# Side-chain replacements in a minibinder for a DUF3828 protein

The target is a DUF3828 domain-containing protein from Pseudomonadota.

Target sequence: MKKTLFLVCLALLIPSISYANDDSAAKINLVKQVYQEARNPERLSSDILKKYADPSFKKALNVADRAEEGCFDADPIWNSQDPDYQEKVRVSALSNGKVRALLSGRHVDYSVSCSNGTCKISDVGGWKKVLLQCR

Starting binder sequence: QPPSLYARAQHLIRREHDLVEELGPGGDDDPAMVEVRRRIEAVLDAIREEAEAAAAHGDPHLPDLYRALRRARQQ

Structure prediction before any mutation:
Amino acid sequence: MKKTLFLVCLALLIPSISYANDDSAAKINLVKQVYQEARNPERLSSDILKKYADPSFKKALNVADRAEEGCFDADPIWNSQDPDYQEKVRVSALSNGKVRALLSGRHVDYSVSCSNGTCKISDVGGWKKVLLQCR
Amino acid sequence: QPPSLYARAQHLIRREHDLVEELGPGGDDDPAMVEVRRRIEAVLDAIREEAEAAAAHGDPHLPDLYRALRRARQQ
């Protein structure tokens, strides 16, 4: 006769976890902007990368710029010793969190980190380690 | 592996720009500036020779790269 129920359900689960939100679109847009700027061959590739680099990658780029002989053996944005600035580029997110620029027969993988809607490049094709050791 | 002529030219042009900022007016006589400019001229001359050979075979790509490097230097 009497129901006692205080059953308020609910658990709600707002899963706070699923939310590590997918920054893929913002990362893709940043990499697309890199290529838009890189289509101007008068821009030096290191200047474009520094514009979008996080502090530690920018430090590596600056170390490399002061080296006497230069540390890149090919253009790091175009992955080419002889860039074609009009080459078609497709940009996509990889399952490991990197962003891939797919070129003709080649690719460049960007490590990108985002915070509060702002994304920065933390590495390009593994170059950061090489550049920090460049003299 | 040694850098390509193109990558070397970009690096040297970047170094020239940095030296211009560091040394300011009057820096043209500094030994580092004289040397980096000599090396830029040598690399650009090598690229120009390849571009002329490519243009003789109807390939405009290297000539376009050569002109872009010259303009990058003037920035």

All structures and effects here are computed rather than measured, with each outcome drawn from a comparison of predicted interfaces.

## Helix 1 and the target's loops

Round 1 makes the replacement A7I in the binder's first helix, where Ala7 only grazes target Phe72, Asp73 and Ala74. Compared with the starting design, the binder carrying A7I shows a large gain in predicted affinity and becomes the working design. Ile7 rests against target Phe72, Ala74 and Asp75, while binder Pro2 and Ser4 gain hydrogen bonds to target Gln81. The larger hydrophobic side chain probably fills space that alanine leaves empty.

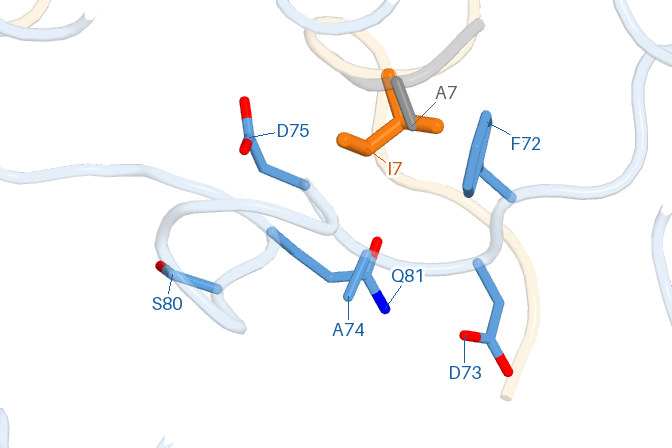
A7I beside target Phe72, Ala74, Asp75 and Gln81, with the old side chain gray, the new one orange and target residues blue. The close-ups each come from a single predicted structure, whose polar contacts are dashed; the text follows the consensus of the predictions, so the two can differ.

Round 2 tests H11Y. Binder His11 lies against target Asp65, Glu69 and Gly70 and hydrogen-bonds to the backbone of Ala67, Glu68 and Gly70. Carrying H11Y, the modelled complex appears far less stable than that of the working design, so His11 stays. Tyrosine preserves the packing but keeps only the bond to target Ala67, suggesting that this loop needs histidine's compact ring and the placement of its nitrogens.

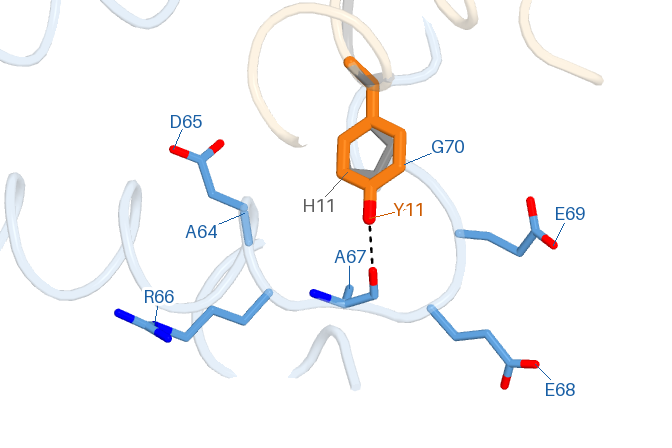
H11Y beside the target stretch from Ala64 to Gly70.

Round 3 combines R15K+H61N. Binder Arg15 hydrogen-bonds to the backbone of target Arg66, and binder His61, in helix 3, bonds to target Asp82 and the Pro83 backbone. The variant shows reduced predicted binding and is set aside. Both shorter side chains lose these bonds and merely brush the target, although binder Arg14 gains a salt bridge to target Asp65. Lost reach is a plausible cause, but neither replacement can be blamed alone.

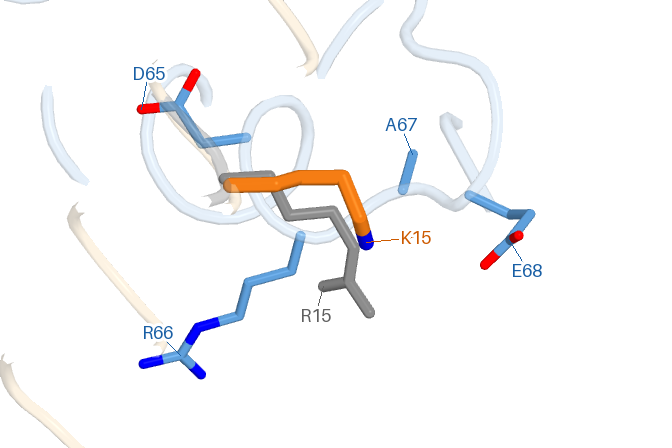
R15K near target Asp65, Arg66, Ala67 and Glu68.

Round 4 makes Y6I. Binder Tyr6 hydrogen-bonds to target Asp75 and Tyr85 and leans on Pro83 and Tyr85. According to the model, Y6I likely enhances binding, and it joins the working design. Ile6 sits against target Asp82 instead, and binder Ser4 loses a hydrogen bond to target Gln81. The contacts do not readily explain the gain, though a compact nonpolar side chain may be easier to accommodate here.

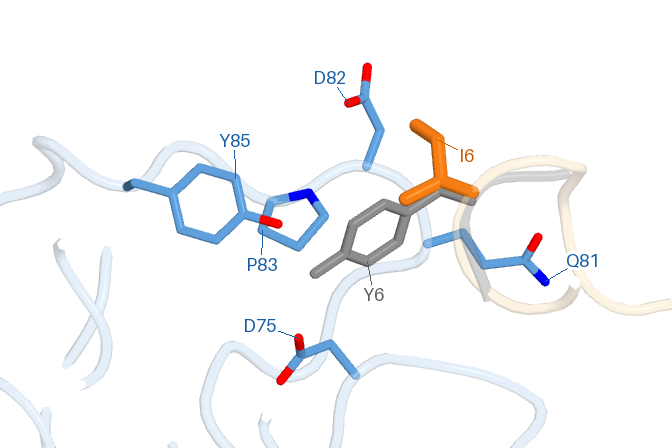
Y6I among target Asp75, Asp82, Pro83 and Tyr85.

## Around target Leu44 and the flanks of helix 1

Round 5 tests R14Y. Binder Arg14 lies across target Leu44, Asp47 and Asp65, forming a salt bridge with Asp47 close to the like charge of Lys50. The computed result is much weaker binding, and Arg14 is retained. Tyr14 contacts target Leu44, Ser46 and Asp65 and bonds to the Ser45 and Ser46 backbone, while binder Asp18 pairs with target Arg66. These additions apparently cannot make up for removing a flexible cation from between acidic residues.

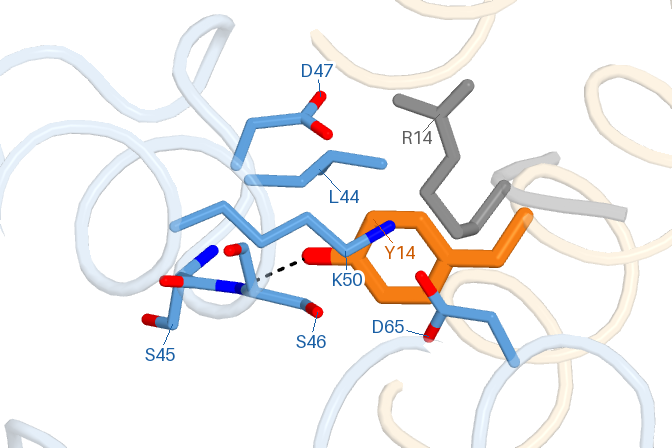
R14Y with target Leu44, Ser45, Ser46, Asp47, Lys50 and Asp65.

Round 6 makes I13A, where binder Ile13 has only a glancing contact with target Leu44. Relative to the working design, this binder shows a large loss of predicted affinity, so isoleucine remains. Ala13 does sit against target Leu44, which leaves the loss unexplained by contacts. Isoleucine's bulk may help support the binder's helices in their binding arrangement.

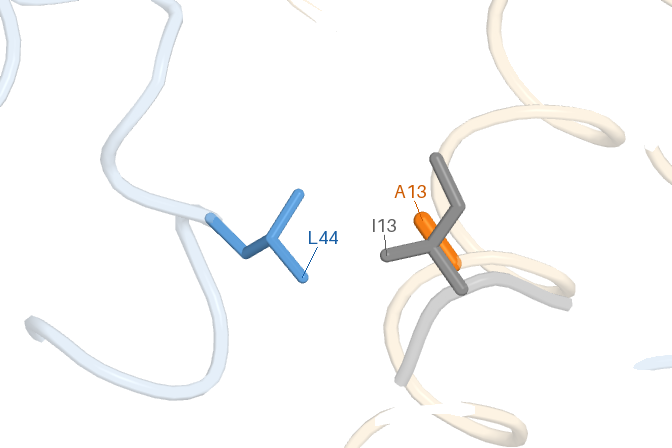
I13A next to target Leu44.

Round 7 pairs P3Q+R15A. Binder Pro3, in the loop before helix 1, skims target Phe72, Asp73 and Gln81, while binder Arg15 bonds to the backbone of target Arg66. With both replacements, the predicted complex appears much less stable, and neither is kept.

Gln3 bonds to the backbone of target Glu69 and Phe72, whereas Ala15 scarcely reaches target Asp65. Salt bridges also appear from binder Arg14 to target Asp65 and from binder Asp18 to target Lys50. The cost may lie in losing proline's rigidity, arginine's hydrogen bond, or both.

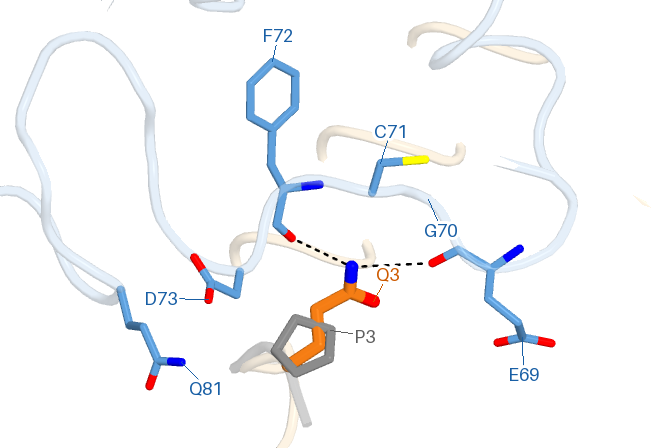
P3Q near target Glu69, Phe72, Asp73 and Gln81.

Round 8 introduces A68D in helix 3, where binder Ala68 rests on target Pro41. The variant shows reduced binding in the prediction and is dropped. Asp68 still meets Pro41, but binder Arg71 loses its salt bridge to target Glu42, and binder Ile6 parts from target Asp82. A carboxylate is probably a poor partner for a nonpolar proline ring with an acidic neighbor.

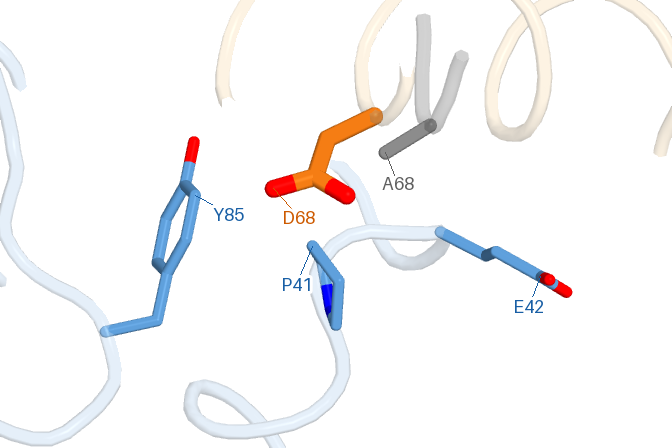
A68D with target Pro41, Glu42 and Tyr85.

Round 9 tries R14E, reversing the charge of the binder arginine that pairs with target Asp47 and touches Leu44 and Asp65. The model indicates that R14E likely diminishes binding, so the working design is unchanged. Glu14 contacts target Leu44 and Ser46 and bonds to the Ser46 backbone, but lies near the acids Asp47 and Asp65. Repulsion probably takes the place of attraction. Since neutral tyrosine costs even more, shape seems to matter along with charge.

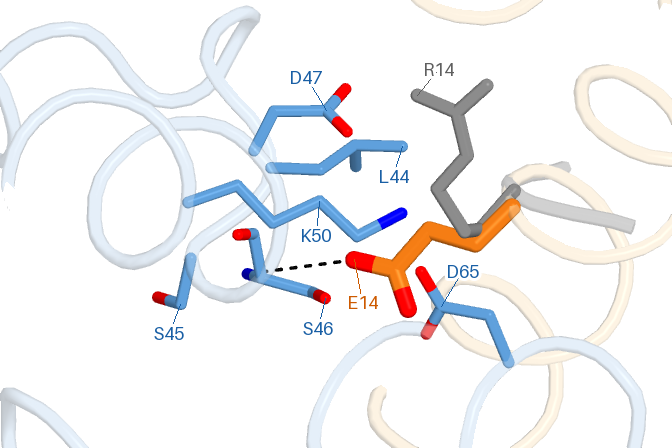
R14E among target Leu44, Ser46, Asp47, Lys50 and Asp65.

## Helix 2 and the loop before it

Round 10 tests R39H. From helix 2, binder Arg39 forms a salt bridge with target Glu69 and a hydrogen bond to the Glu68 backbone. Computed binding is essentially unaltered, and the working design keeps Arg39. His39 makes no lasting contact with the target, so the arginine's interactions seem to contribute little, perhaps because water competes well for these polar groups.

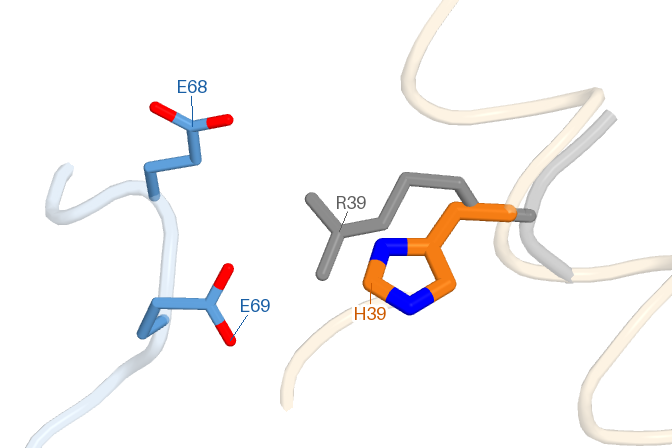
R39H with target Glu68 and Glu69.

Round 11 makes G26A in a binder loop, where Gly26 has no persistent contact with the target. Compared with the working design, the variant shows no appreciable change in predicted affinity and is not adopted. Ala26 also stays clear of the target, which probably accounts for the result. The bond from binder Arg15 to the backbone of target Arg66 disappears without evident cost.

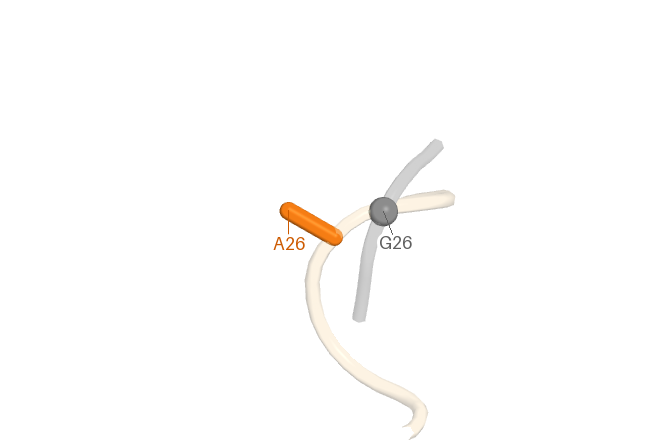
G26A, with no target residue near enough to be drawn.

## The start of helix 1

Round 12 applies I7A, restoring the starting residue where binder Ile7 now contacts target Ala74, Asp75 and Gln81. Carrying I7A, the modelled complex appears far less stable, so Ile7 stays. Alanine retains only the Ala74 contact, and the backbone of binder Ser4 loses its bond to target Gln81. This mirrors round 1 and suggests that bulk at binder position 7 matters whether tyrosine or isoleucine precedes it.

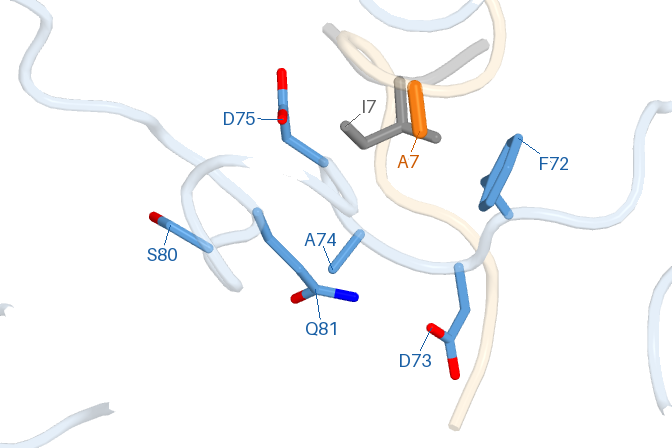
I7A beside target Phe72, Ala74, Asp75 and Gln81.

Round 13 tests I6R, where binder Ile6 lies against target Asp82. The variant shows reduced predicted binding, and Ile6 is retained. Arg6 forms a salt bridge with target Asp82, touches Pro83 and hydrogen-bonds to Tyr85. However, binder Ile7 loses contact with target Gln81, as does binder Leu65 with target Tyr85. Both arginine and tyrosine offer polar bonds here yet rank below isoleucine, possibly because large side chains disturb the surrounding fit.

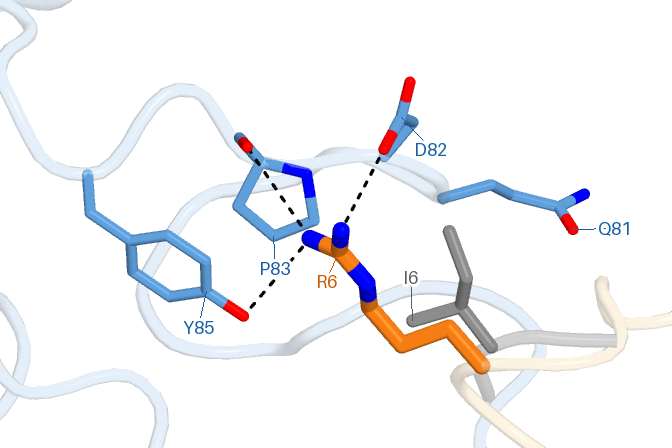
I6R with target Gln81, Asp82, Pro83 and Tyr85.

## Helices 1 and 3 against the target's acidic patches

Round 14 combines D18A+R71K. Binder Asp18 sits near the like charge of target Asp65, and binder Arg71 lies against target Glu42 in a salt bridge. By the model's account, the pair likely enhances binding, and both enter the working design.

Ala18 hardly reaches target Asp65, while Lys71 touches target Glu42 without the salt bridge. Binder Arg14 switches its salt bridge from target Asp47 to Asp65 and is no longer close to Lys50, and binder Ser4 regains a bond to target Gln81. Relief of charge repulsion is a reasonable explanation, although neither replacement is tested alone.

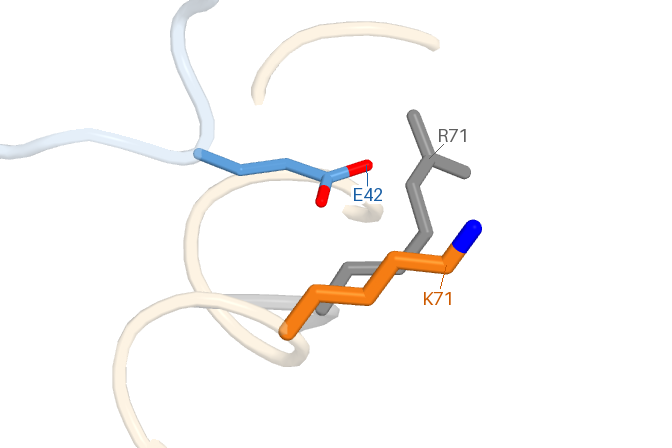
R71K next to target Glu42.

Round 15 pairs R14Q+A68Y. Binder Arg14 now contacts target Leu44 and Ser46 and pairs with Asp65, while binder Ala68 touches target Pro41 and Glu42. The computation gives weaker binding, and the pair is discarded. Gln14 keeps the packing and hydrogen-bonds to target Asp47 but cannot form a salt bridge. Tyr68 touches only target Pro41, and binder Ile7 loses target Phe72. Either the missing charge or the added bulk could be responsible.

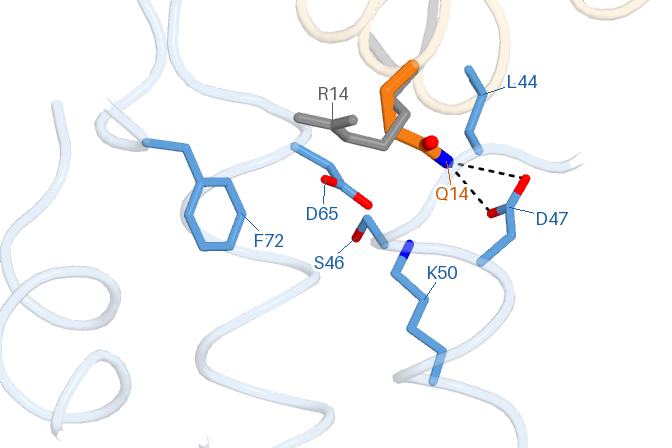
R14Q among target Leu44, Ser46, Asp47, Asp65 and Phe72.

Round 16 makes I13E, where binder Ile13 now rests on target Leu44. Against the working design, this binder shows a loss of predicted affinity, so Ile13 stays. Glu13 still meets Leu44, and binder Arg15 and Arg39 gain salt bridges to target Glu68. In helix 3, however, binder Ala68 loses target Glu42 and binder Ala72 loses target Leu44. Together with I13A, this suggests that the position needs both bulk and hydrophobicity.

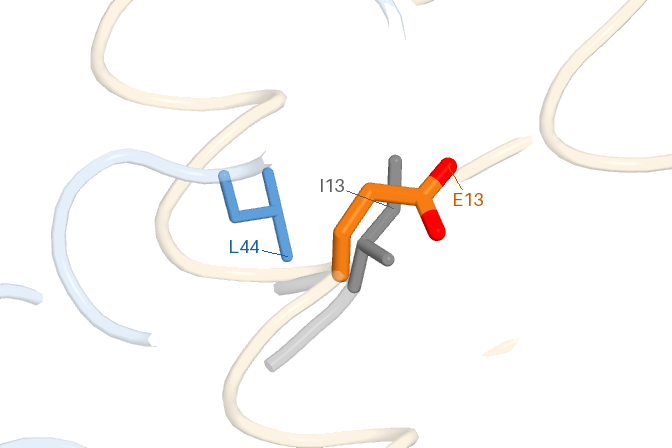
I13E next to target Leu44.

Round 17 tests A68E at the binder alanine that lies against target Pro41 and Glu42. With A68E, the predicted complex appears less stable, and alanine is kept. The new glutamate touches Pro41 but brings its charge close to Glu42. A new hydrogen bond from binder Gln75 to target Glu42 apparently fails to offset this. As with aspartate, the likely problem is an acid facing an acid.

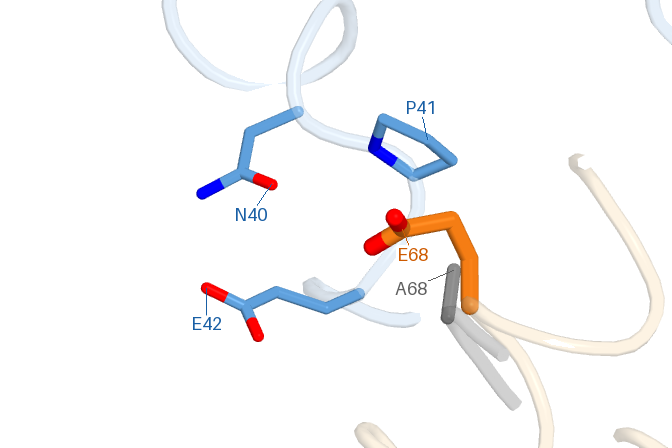
A68E with target Asn40, Pro41 and Glu42.

Round 18 tries R39Y, where binder Arg39 still pairs with target Glu69 and bonds to the Glu68 backbone. The variant shows about the same predicted binding, and the working design stands. Tyr39 has no stable contact with the target, and binder Arg15 loses its bond to target Arg66. Like histidine, tyrosine suggests that this helix 2 contact is dispensable.

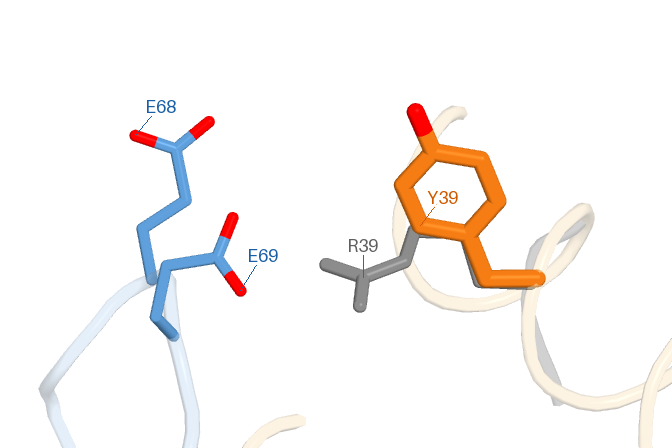
R39Y with target Glu68 and Glu69.

## The whole interface

The best design of the series comes from round 14 and carries Y6I+A7I+D18A+R71K. Its predicted binding is far better than that of the start, and its interface is modelled with confidence.

Final binder sequence: QPPSLIIRAQHLIRREHALVEELGPGGDDDPAMVEVRRRIEAVLDAIREEAEAAAAHGDPHLPDLYRALRKARQQ

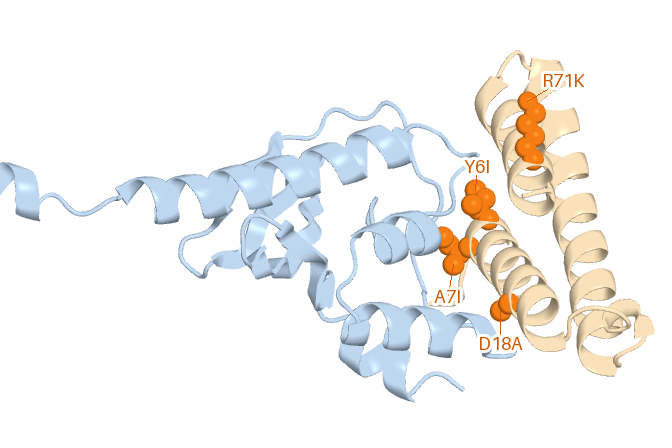
The final complex, with the target pale blue, the binder pale orange and the side chains that differ from the start as orange spheres.

The predictions favor a binder whose first helix carries the interface. They prefer compact, hydrophobic isoleucine at position 6 beside target Asp82, and hydrophobic bulk at position 7 against target Phe72, Ala74 and Asp75 and at position 13 near target Leu44. Binder position 11 is best served by histidine, which bonds to the backbone of the target loop from Ala67 to Gly70, and position 14 by arginine, which can reach target Asp47 or Asp65.

In helix 3, they favor small, uncharged Ala68 against target Pro41. Binder Ala18 and Lys71 are supported only as a pair, and keeping Pro3, Arg15 and His61 is prudent, though that evidence also comes from combined replacements. Binder positions 26 and 39 tolerate the changes tried.

The choices to avoid in the binder are acids at 13, 14 and 68, alanine at 7 and 13, tyrosine at 11 and 14, and large polar side chains at 6. In these predictions, extra hydrogen bonds or salt bridges seldom repay the loss of a side chain that already fits.